Target, the peptide methionine sulfoxide reductase MsrA from an unclassified Streptomyces: MSSNEQILTLGPGCFWSFDAVARRTPGITSSVAGYAGDDGPPPDYAAYQRSGHNPQKFVEAVQVTFQPDEVSIEEILVLFFQSHDPTTPNQSGADRGSIYHSTIFYSDEHQRAAAEKIMDLVRQKLDGDIVTDVRPSGQFIVADADQQDFYNKHRYEPYCRSVIQPKLRTLGLEVN

Starting design, a 64-residue minibinder: EEEEEEEEEEEEEEDEKEDRELRMKARFLRTLYNLFGGGVPSDDPETEAERMEMVEEIYEEIMQ

Predicted starting complex, target first:
């Protein structure tokens, strides 16, 4: 990581959509889909599927690396809020379960303050009941390779065509 | 000649910084417009002016 690059970890609901947004954002140099949660045992995906067991509060997340001289943390956070529904607890659109809860992870006070500033702005300007958690960074578990760059690999699949492409268009980002 | 070259290099660096800052601002304003301005531009010029004024105010609030 260069001396100027920063890392930000965001839980945007389904990580496929924001991964596609991040990869199209000038100044973001890396986007990695994964699972972010508190320190402790790694996620038990089988237990989660059976009963919702999620004691470290893992969420689907995208970890981005960015050049602050090319894109501000504030712009990344605005893009984050545009990419999913931050108003429903333990859910993002049709994706239900605690793993889809809207979350911002911070690694220092600057990131925490930026997150709170943008959340206050979004609440104020959109009259939305934002339920996004602002949490300290813990574990980040990289998702399997087939989850990385999912939109570009699966562009014509129903989720990509019906969910991701409209989001990219609304954001003014390249669909292809 | 050497002093003149250094002055020109400093001027070019400042111009490049200003260009980068302008591009970042323009992009951020577009991002803010997409979130707060309704997405697709309105055919009504008065509505567009109100949206842009709001977006400029939001930008200034963020960047103050």
């Amino acid at each position: 990581m260069s001396s100027n690059e920063q890392i930000l970890t965001l839980g945007p609901g389904c990580f496929w959509s924001f991964d596609a947004v991040a990869r199209r954002t000038p100044g973001i140099t890396s986007s990695v889909a994964g699972y972010a949660g508190d320190d402790g045992p790694p996620p038990d995906y089988a237990a989660y599927q059976r009963s919702g067991h999620n004691p470290q509060k893992f969420v689907e997340a995208v970890q981005v690396t960015f050049q602050p001289d090319e894109v501000s943390i504030e712009e990344i956070l605005v893009l984050f809020f545009q990419s999913h529904d931050p108003t429903t607890p333990n859910q993002s659109g049709a994706d239900r379960g605690s793993i889809y809860h809207s979350t911002i992870f911070y690694s220092d006070e600057h990131q925490r303050a930026a997150a709170e500033k943008i959340m206050d702005l979004v609440r104020q300007k959109l009259d939305g009941d934002i339920v996004t958690d602002v949490r300290p960074s813990g574990q980040f578990i990289v998702a399997d390779a087939d989850q990385q760059d999912f939109y570009n690999k699966h562009r014509y699949e129903p989720y990509c065509r019906s969910v991701i492409q409209p989001k990219l268009r609304t954001l003014g980002l390249e669909v292809n | 000649e050497e002093e003149e070259e250094e002055e020109e290099e400093e001027e070019e660096e400042e111009d490049e910084k200003e260009d980068r800052e302008l591009r970042m601002k323009a992009r951020f304003l577009r991002t803010l417009y997409n979130l707060f301005g309704g997405g697709v531009p309105s055919d009504d010029p008065e509505t567009e002016a109100e949206r842009m004024e709001m977006v400029e105010e939001i930008y200034e609030e963020i960047m103050q």

Two binder helices lay against target helices bearing Glu74, Glu75, Val78, Leu79 and Gln82, and Lys117, Ile118, Leu121 and Lys125. The target's Pro26, its Pro68–Ser72 loop, Thr170 and Leu171 bordered the site. All structures and binding changes here were computed by a model assessing predicted interfaces, not measured.

## Step 1: N34H

Asn34, in the binder's first helix, hydrogen-bonded to the backbone of target Leu171. Histidine was predicted to be neutral. It bonded to the Thr170 backbone instead and touched both residues, apparently an even trade. The starting design was kept.

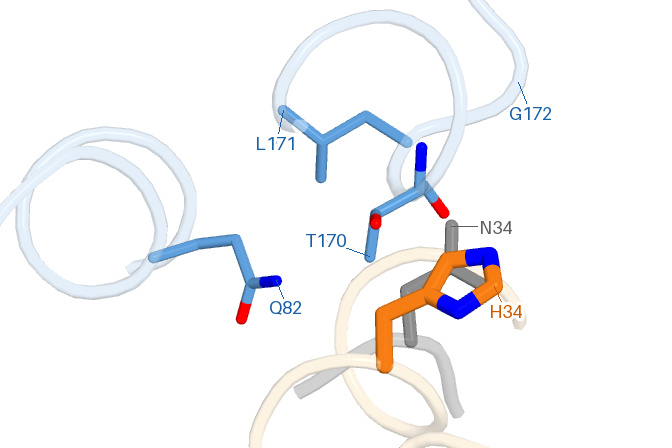
N34H near target Thr170 and Leu171, with the old side chain gray, the new one orange and target residues blue. Dashes in these pictures mark polar contacts in a single prediction; a bond that most other predictions lack is treated as absent in the text.

## Step 2: R27P

The binder's first-helix Arg27 rested on target Pro26, formed a salt bridge with Glu75 and hydrogen-bonded to the Glu70 backbone. Proline came out behind in the prediction, with no reliable placement on the target. It lacks arginine's charge and reach, and may also have kinked the helix.

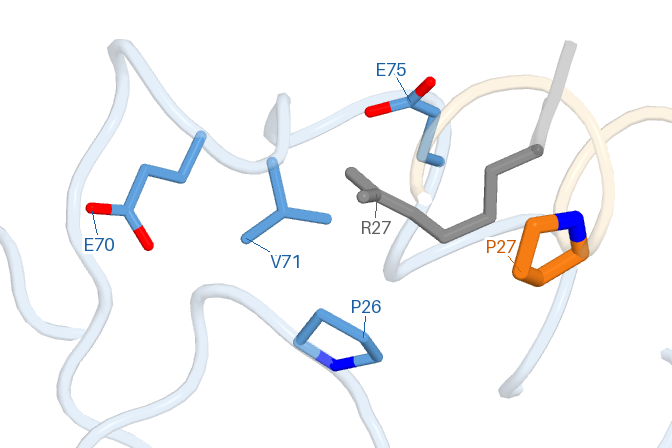
R27P beside target Pro26, Glu70 and Glu75.

## Step 3: R27V + T31Y + N34Y

Alongside Arg27 and Asn34, this step replaced binder Thr31, which hydrogen-bonded to target Glu75 and touched Val78 and Leu79. The variant was predicted to bind worse, and its pose was uncertain. Lost polar contacts or crowding by the tyrosines could each have contributed.

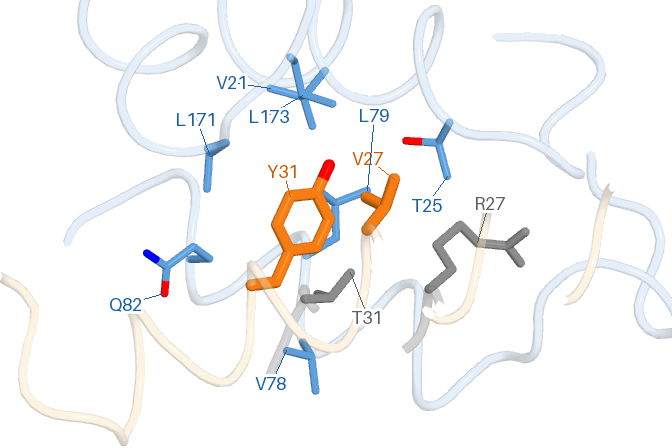
T31Y and R27V with target Val78, Leu79, Gln82 and Leu171.

## Step 4: R20E + R27V + E61H

Binder Arg20 grazed target Asp69 and Glu70, Glu61 grazed Leu121 and Gln124, and Arg27 held its salt bridge. The combination was predicted to be deleterious and yielded no dependable pose. Removing two positive charges and adding a negative one beside an acidic loop was a plausible cause.

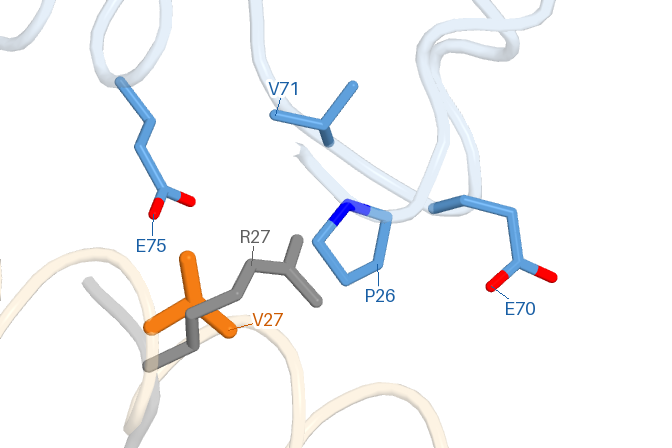
R27V near target Pro26, Glu70 and Glu75, with the variant laid onto the earlier design's pose.

## Step 5: I58P

Ile58, in the binder's second helix, packed against target Leu121 and Lys125. Proline came out behind in the prediction, and the complex could not be modelled confidently. Lacking a backbone NH, proline probably disrupted the helix.

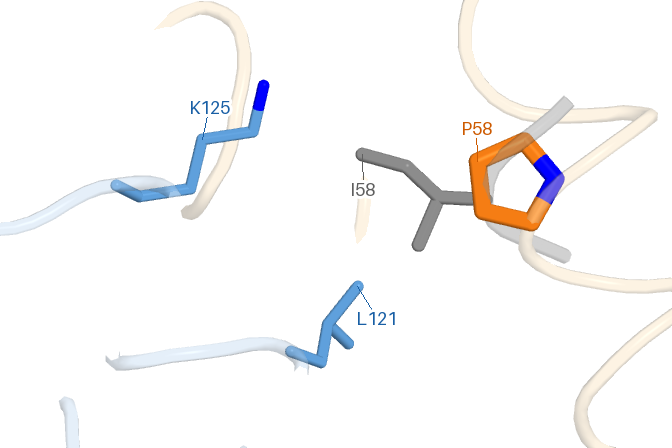
I58P opposite target Leu121 and Lys125.

## Step 6: I58V

The same isoleucine, lying against target Leu121 and Lys125, was shortened by one carbon. Predicted binding was essentially unchanged. Valine kept only Leu121, while binder Arg27 packed less against Glu75 and Phe36 left Leu126. These contacts seemed dispensable, though the mutation was not adopted.

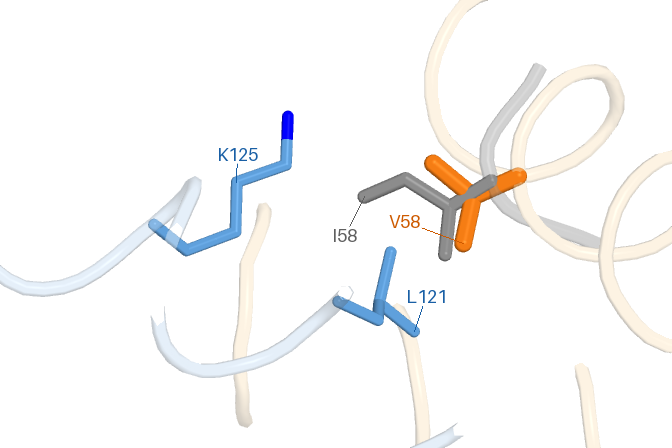
I58V beside target Leu121 and Lys125.

## Step 7: R27K

Lysine preserved the charge of binder Arg27, which linked target Glu75 and the Glu70 backbone. It was predicted to bind worse, without a trustworthy pose. Charge alone therefore seemed insufficient: arginine's longer reach and multiple hydrogen-bond donors may have mattered, consistent with the proline and valine variants.

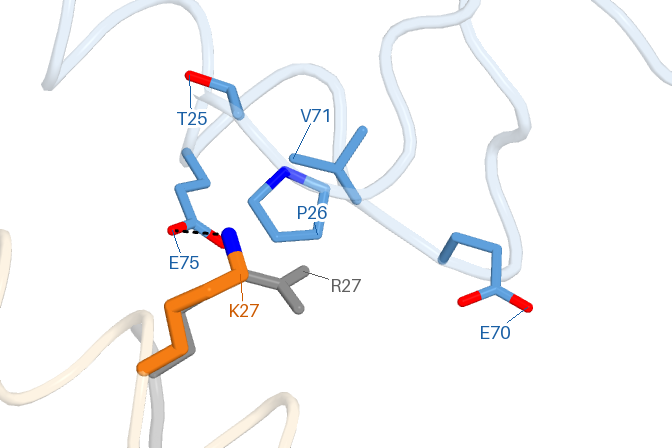
R27K among target Pro26, Glu70, Val71 and Glu75.

## Step 8: L35F

Leu35, in the binder's first helix, touched target Val78 and Gln82. Phenylalanine came out far ahead in the prediction. It retained both contacts and reached Phe81 and Val122, suggesting that the ring filled a hydrophobic hollow between the target helices more completely. Binder Asn34 gained a backbone hydrogen bond with Gln82, while the Arg27 and Phe36 packing contacts shed in step 6 disappeared again. This became the best design so far.

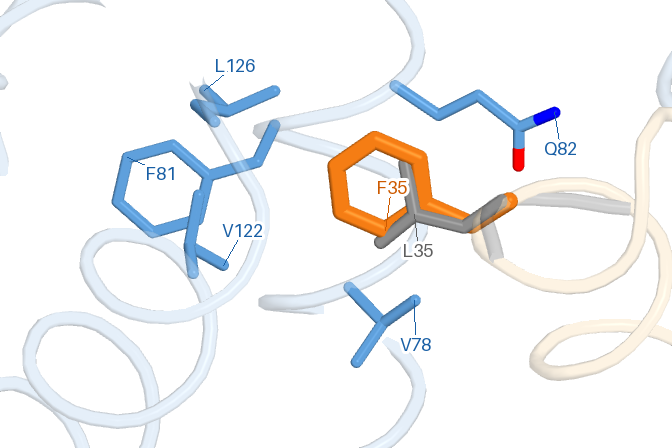
L35F among target Val78, Phe81, Gln82 and Val122.

## Step 9: N34Q + F35S + I62M

Binder Asn34 bonded to target Gln82 and Leu171, Phe35 occupied the hollow, and second-helix Ile62 touched Glu74, Lys117, Ile118 and Leu121. The variant was predicted to bind far worse. Gln34 lost both hydrogen bonds and Ser35 touched only Gln82, while Met62 exchanged Glu74 for Val78. Emptying the hollow was a likely cause, though not isolated here.

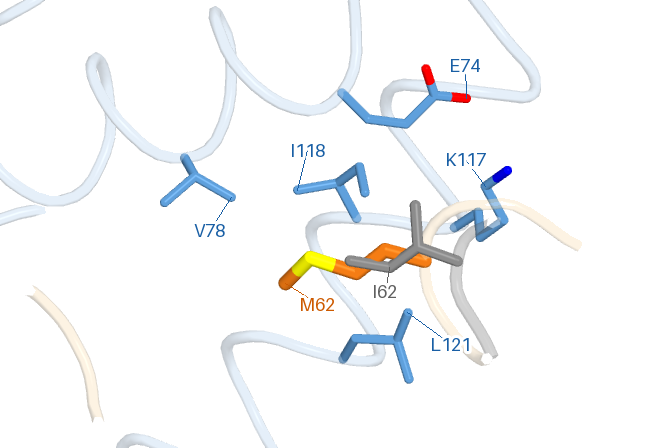
I62M near target Glu74, Val78, Lys117, Ile118 and Leu121.

## Step 10: E1S + M24K + G37T

Binder Met24 lay against target Glu70, Val71 and Ser72, whereas Glu1 and Gly37 made no lasting contact. Together the mutations were predicted to be strongly beneficial, giving a new best design so far.

Lys24 kept those contacts and added a hydrogen bond to the Pro68 backbone; Ser1 and Thr37 stayed off the target. Binder Arg27 gained a salt bridge with Glu70, and Phe35 shifted from Phe81 toward Leu121 and a backbone hydrogen bond with Lys125. Binder Leu32 loosened from Val78, and Asn34 lost its Gln82 bond. A positive charge plausibly suited the acidic loop, but no mutation could be credited individually.

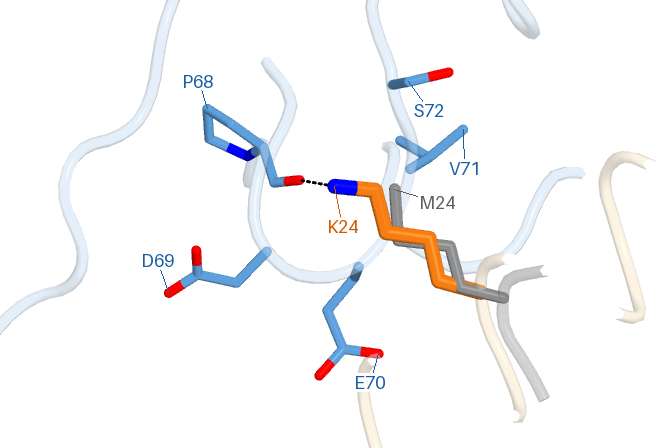
M24K along the target loop from Pro68 to Ser72.

## Step 11: R20M + L32Y + F36Y

Binder Arg20 skimmed target Asp69 and Glu70, Leu32 skimmed Val78 and Leu121, and Phe36 packed against Leu121 and Lys125. This set fell far behind in the prediction. Met20 stayed peripheral and Tyr32 reached Val78, but Tyr36 made only a backbone hydrogen bond with Lys125. Binder Phe28 left Val78, Phe35 left Leu121, and Arg27 lost its Glu70 bridge. The tyrosines may have unsettled the hydrophobic packing.

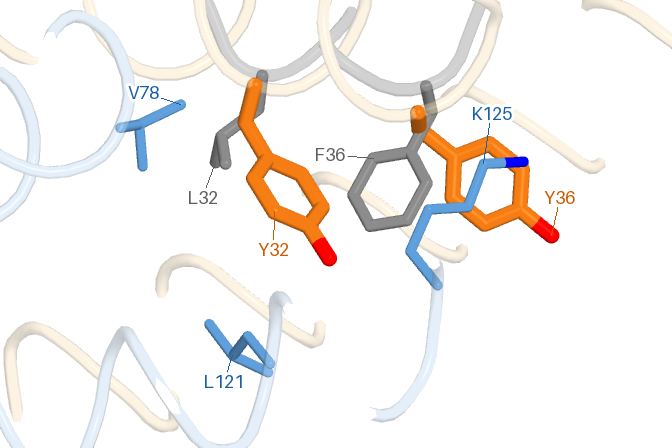
F36Y and L32Y near target Val78, Leu121 and Lys125.

## Step 12: K24E + F28L + G38A

Binder Lys24 engaged the target's acidic loop, first-helix Phe28 covered Glu74, Glu75 and Val78, and Gly38, in a loop, brushed Thr170. Much worse binding was predicted. Glu24 lost Pro68 and Glu70 but touched Val71 and bonded to the Ser72 backbone, Leu28 retained only Glu75, and Ala38 remained marginal. Binder Arg27 switched its bridge to Glu75. Charge repulsion and reduced packing were both plausible explanations.

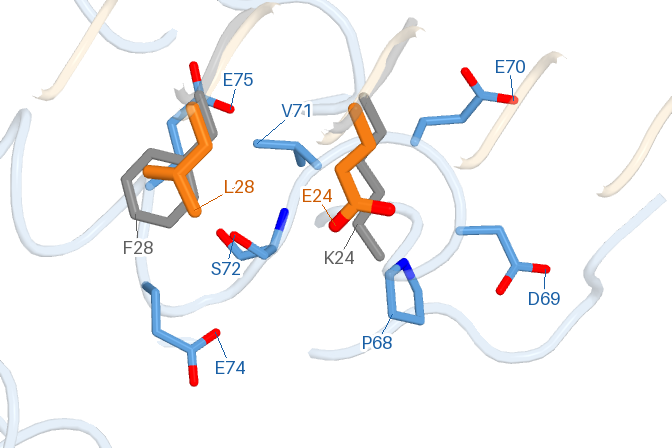
K24E and F28L beside target Pro68–Ser72, Glu74 and Glu75.

## Step 13: E9K + T31V + Y59H

Binder Thr31 hydrogen-bonded to target Glu75 and touched Val78 and Leu79; Glu9 and Tyr59 had no persistent contacts. The trio was predicted to be neutral and was not kept. Val31 preserved the packing without the hydrogen bond, and Lys9 and His59 stayed clear. Binder Arg27 lost its Glu70 bridge, suggesting that this particular pairing was not essential.

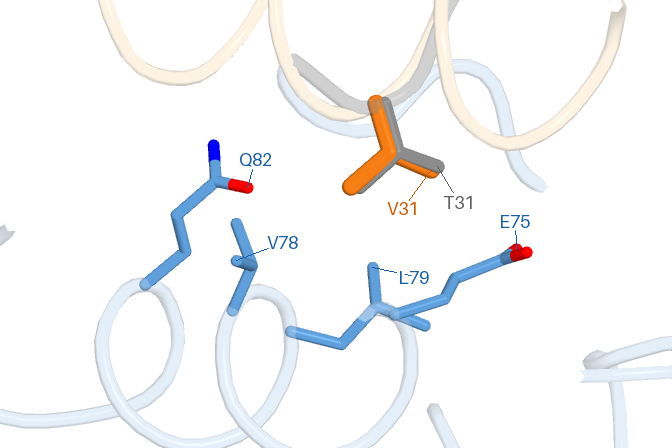
T31V against target Glu75, Val78, Leu79 and Gln82.

## Step 14: T31V

This step removed only the binder hydroxyl that bonded to target Glu75. The prediction was about level, so threonine stayed. Similarly shaped valine still touched Glu75, Val78 and Leu79, implying that fit mattered more than the hydrogen bond.

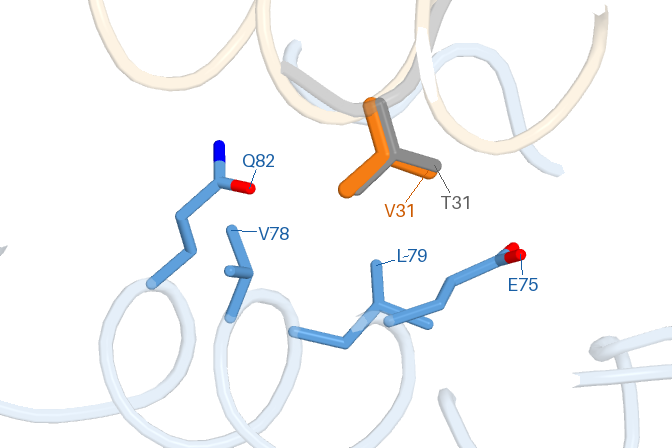
T31V near target Glu75, Val78, Leu79 and Gln82.

## Step 15: E4A

Glu4, early in the binder's first helix, had no regular target partner. Alanine was predicted to be neutral and was not retained. It made no lasting contact either, presumably lying too far from the site to matter.

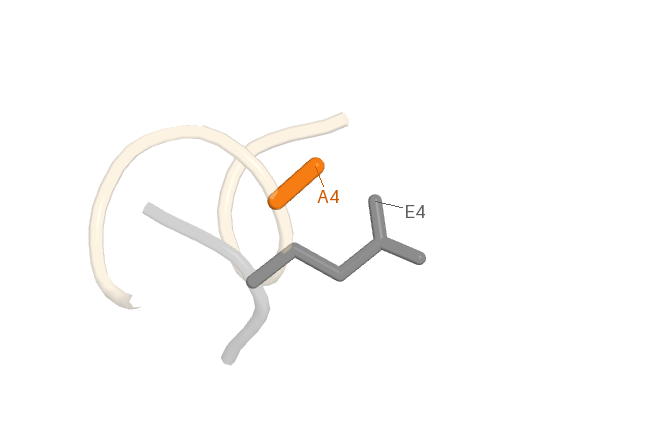
E4A, with no target residue close enough to draw.

## Step 16: F28P + F35L + I62E

Binder Phe28 covered target Glu74, Glu75 and Val78, Phe35 spanned both target helices, and Ile62 met Glu74, Lys117 and Ile118. The changes were predicted to be strongly deleterious, leaving no credible pose. A helical proline, an underfilled hollow and a negative charge near Glu74 could all have contributed.

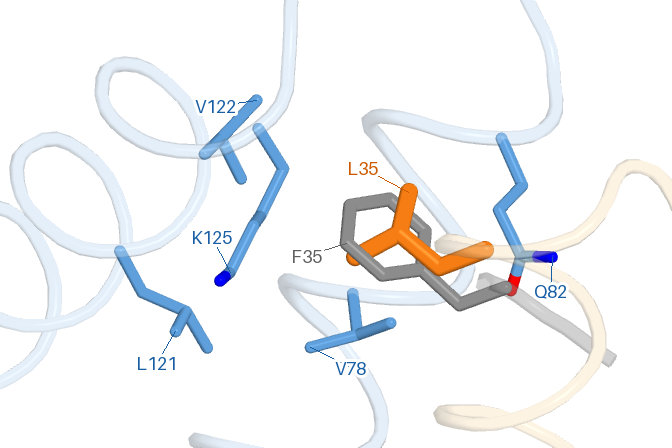
F35L among target Val78, Gln82, Leu121, Val122 and Lys125.

## Step 17: F35N

Binder Phe35 contacted target Val78, Gln82, Leu121, Val122 and Lys125. Asparagine came out far behind in the prediction. It reached only Gln82, forming a hydrogen bond, and binder Phe36 lost Leu121. New packing by binder Leu32, Ile58 and Ile62 did not compensate. As the leucine and serine variants also suggested, this position seemed to need hydrophobic bulk.

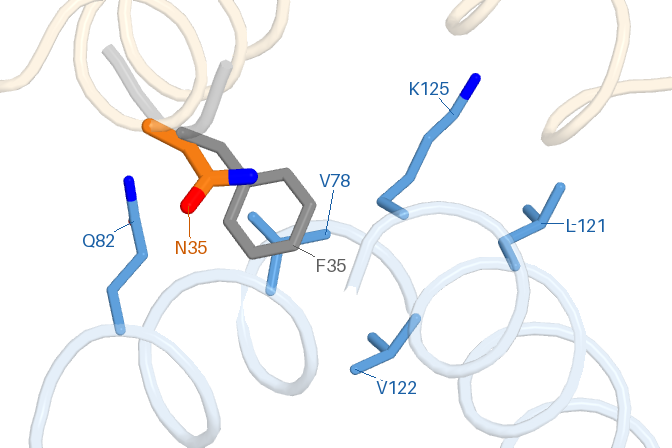
F35N with target Val78, Gln82, Leu121, Val122 and Lys125.

## Step 18: T31V + G38P + V55A

Binder Thr31 bonded to target Glu75, Gly38 lightly touched Thr170, and second-helix Val55 had no steady partner. The variant was predicted to bind worse. Val31 kept its packing, Pro38 and Ala55 stayed off the target, and binder Phe35 traded Leu121 and Lys125 for Phe81. Since T31V alone was neutral, a stiffened loop or altered internal packing may have been responsible.

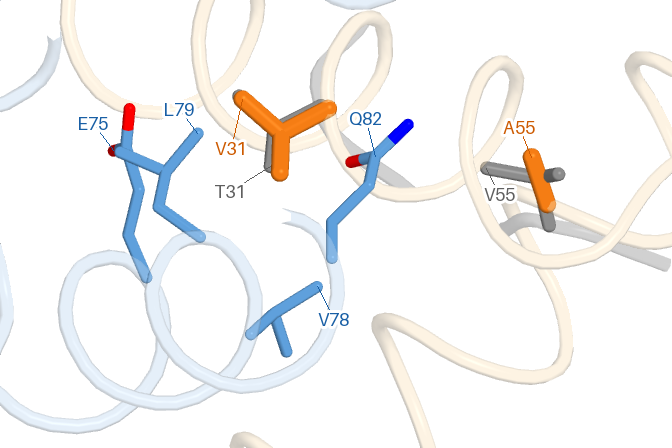
T31V and V55A, with target Glu75, Val78, Leu79 and Gln82.

## The final design and the target's preferences

The best design overall came from step 10 and carried E1S + M24K + L35F + G37T: SEEEEEEEEEEEEEDEKEDRELRKKARFLRTLYNFFTGGVPSDDPETEAERMEMVEEIYEEIMQ

It was predicted to bind far better than the start, with a confidently modelled interface.

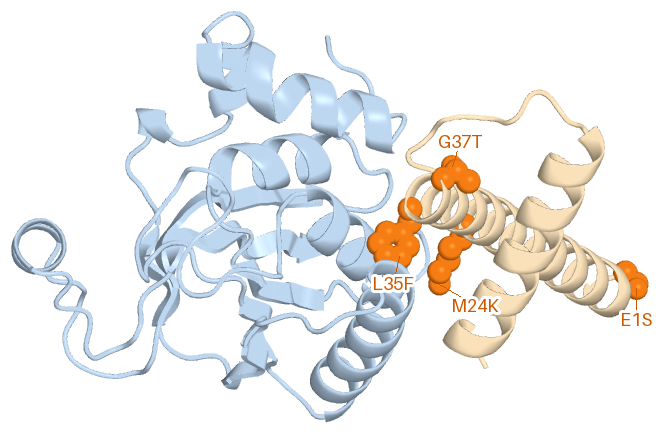
The final complex, with the target pale blue, the binder pale orange and side chains differing from the start as orange spheres.

The predictions most clearly favored a large hydrophobic ring at binder position 35, between target Val78, Leu121 and Val122, and arginine at 27, beside Glu70 and Glu75. Evidence from combined mutations also supported lysine at 24 against the acidic loop, phenylalanines at 28 and 36, and isoleucine at 62 against Ile118. Position 31 accepted threonine or valine, 34 asparagine or histidine, and 58 isoleucine or valine.

The predictions disfavored small polar residues at 35, proline within the binding helices and even lysine in place of Arg27. Less certainly, they argued against negative charges facing the target's acidic patch and tyrosines crowding the hydrophobic contacts.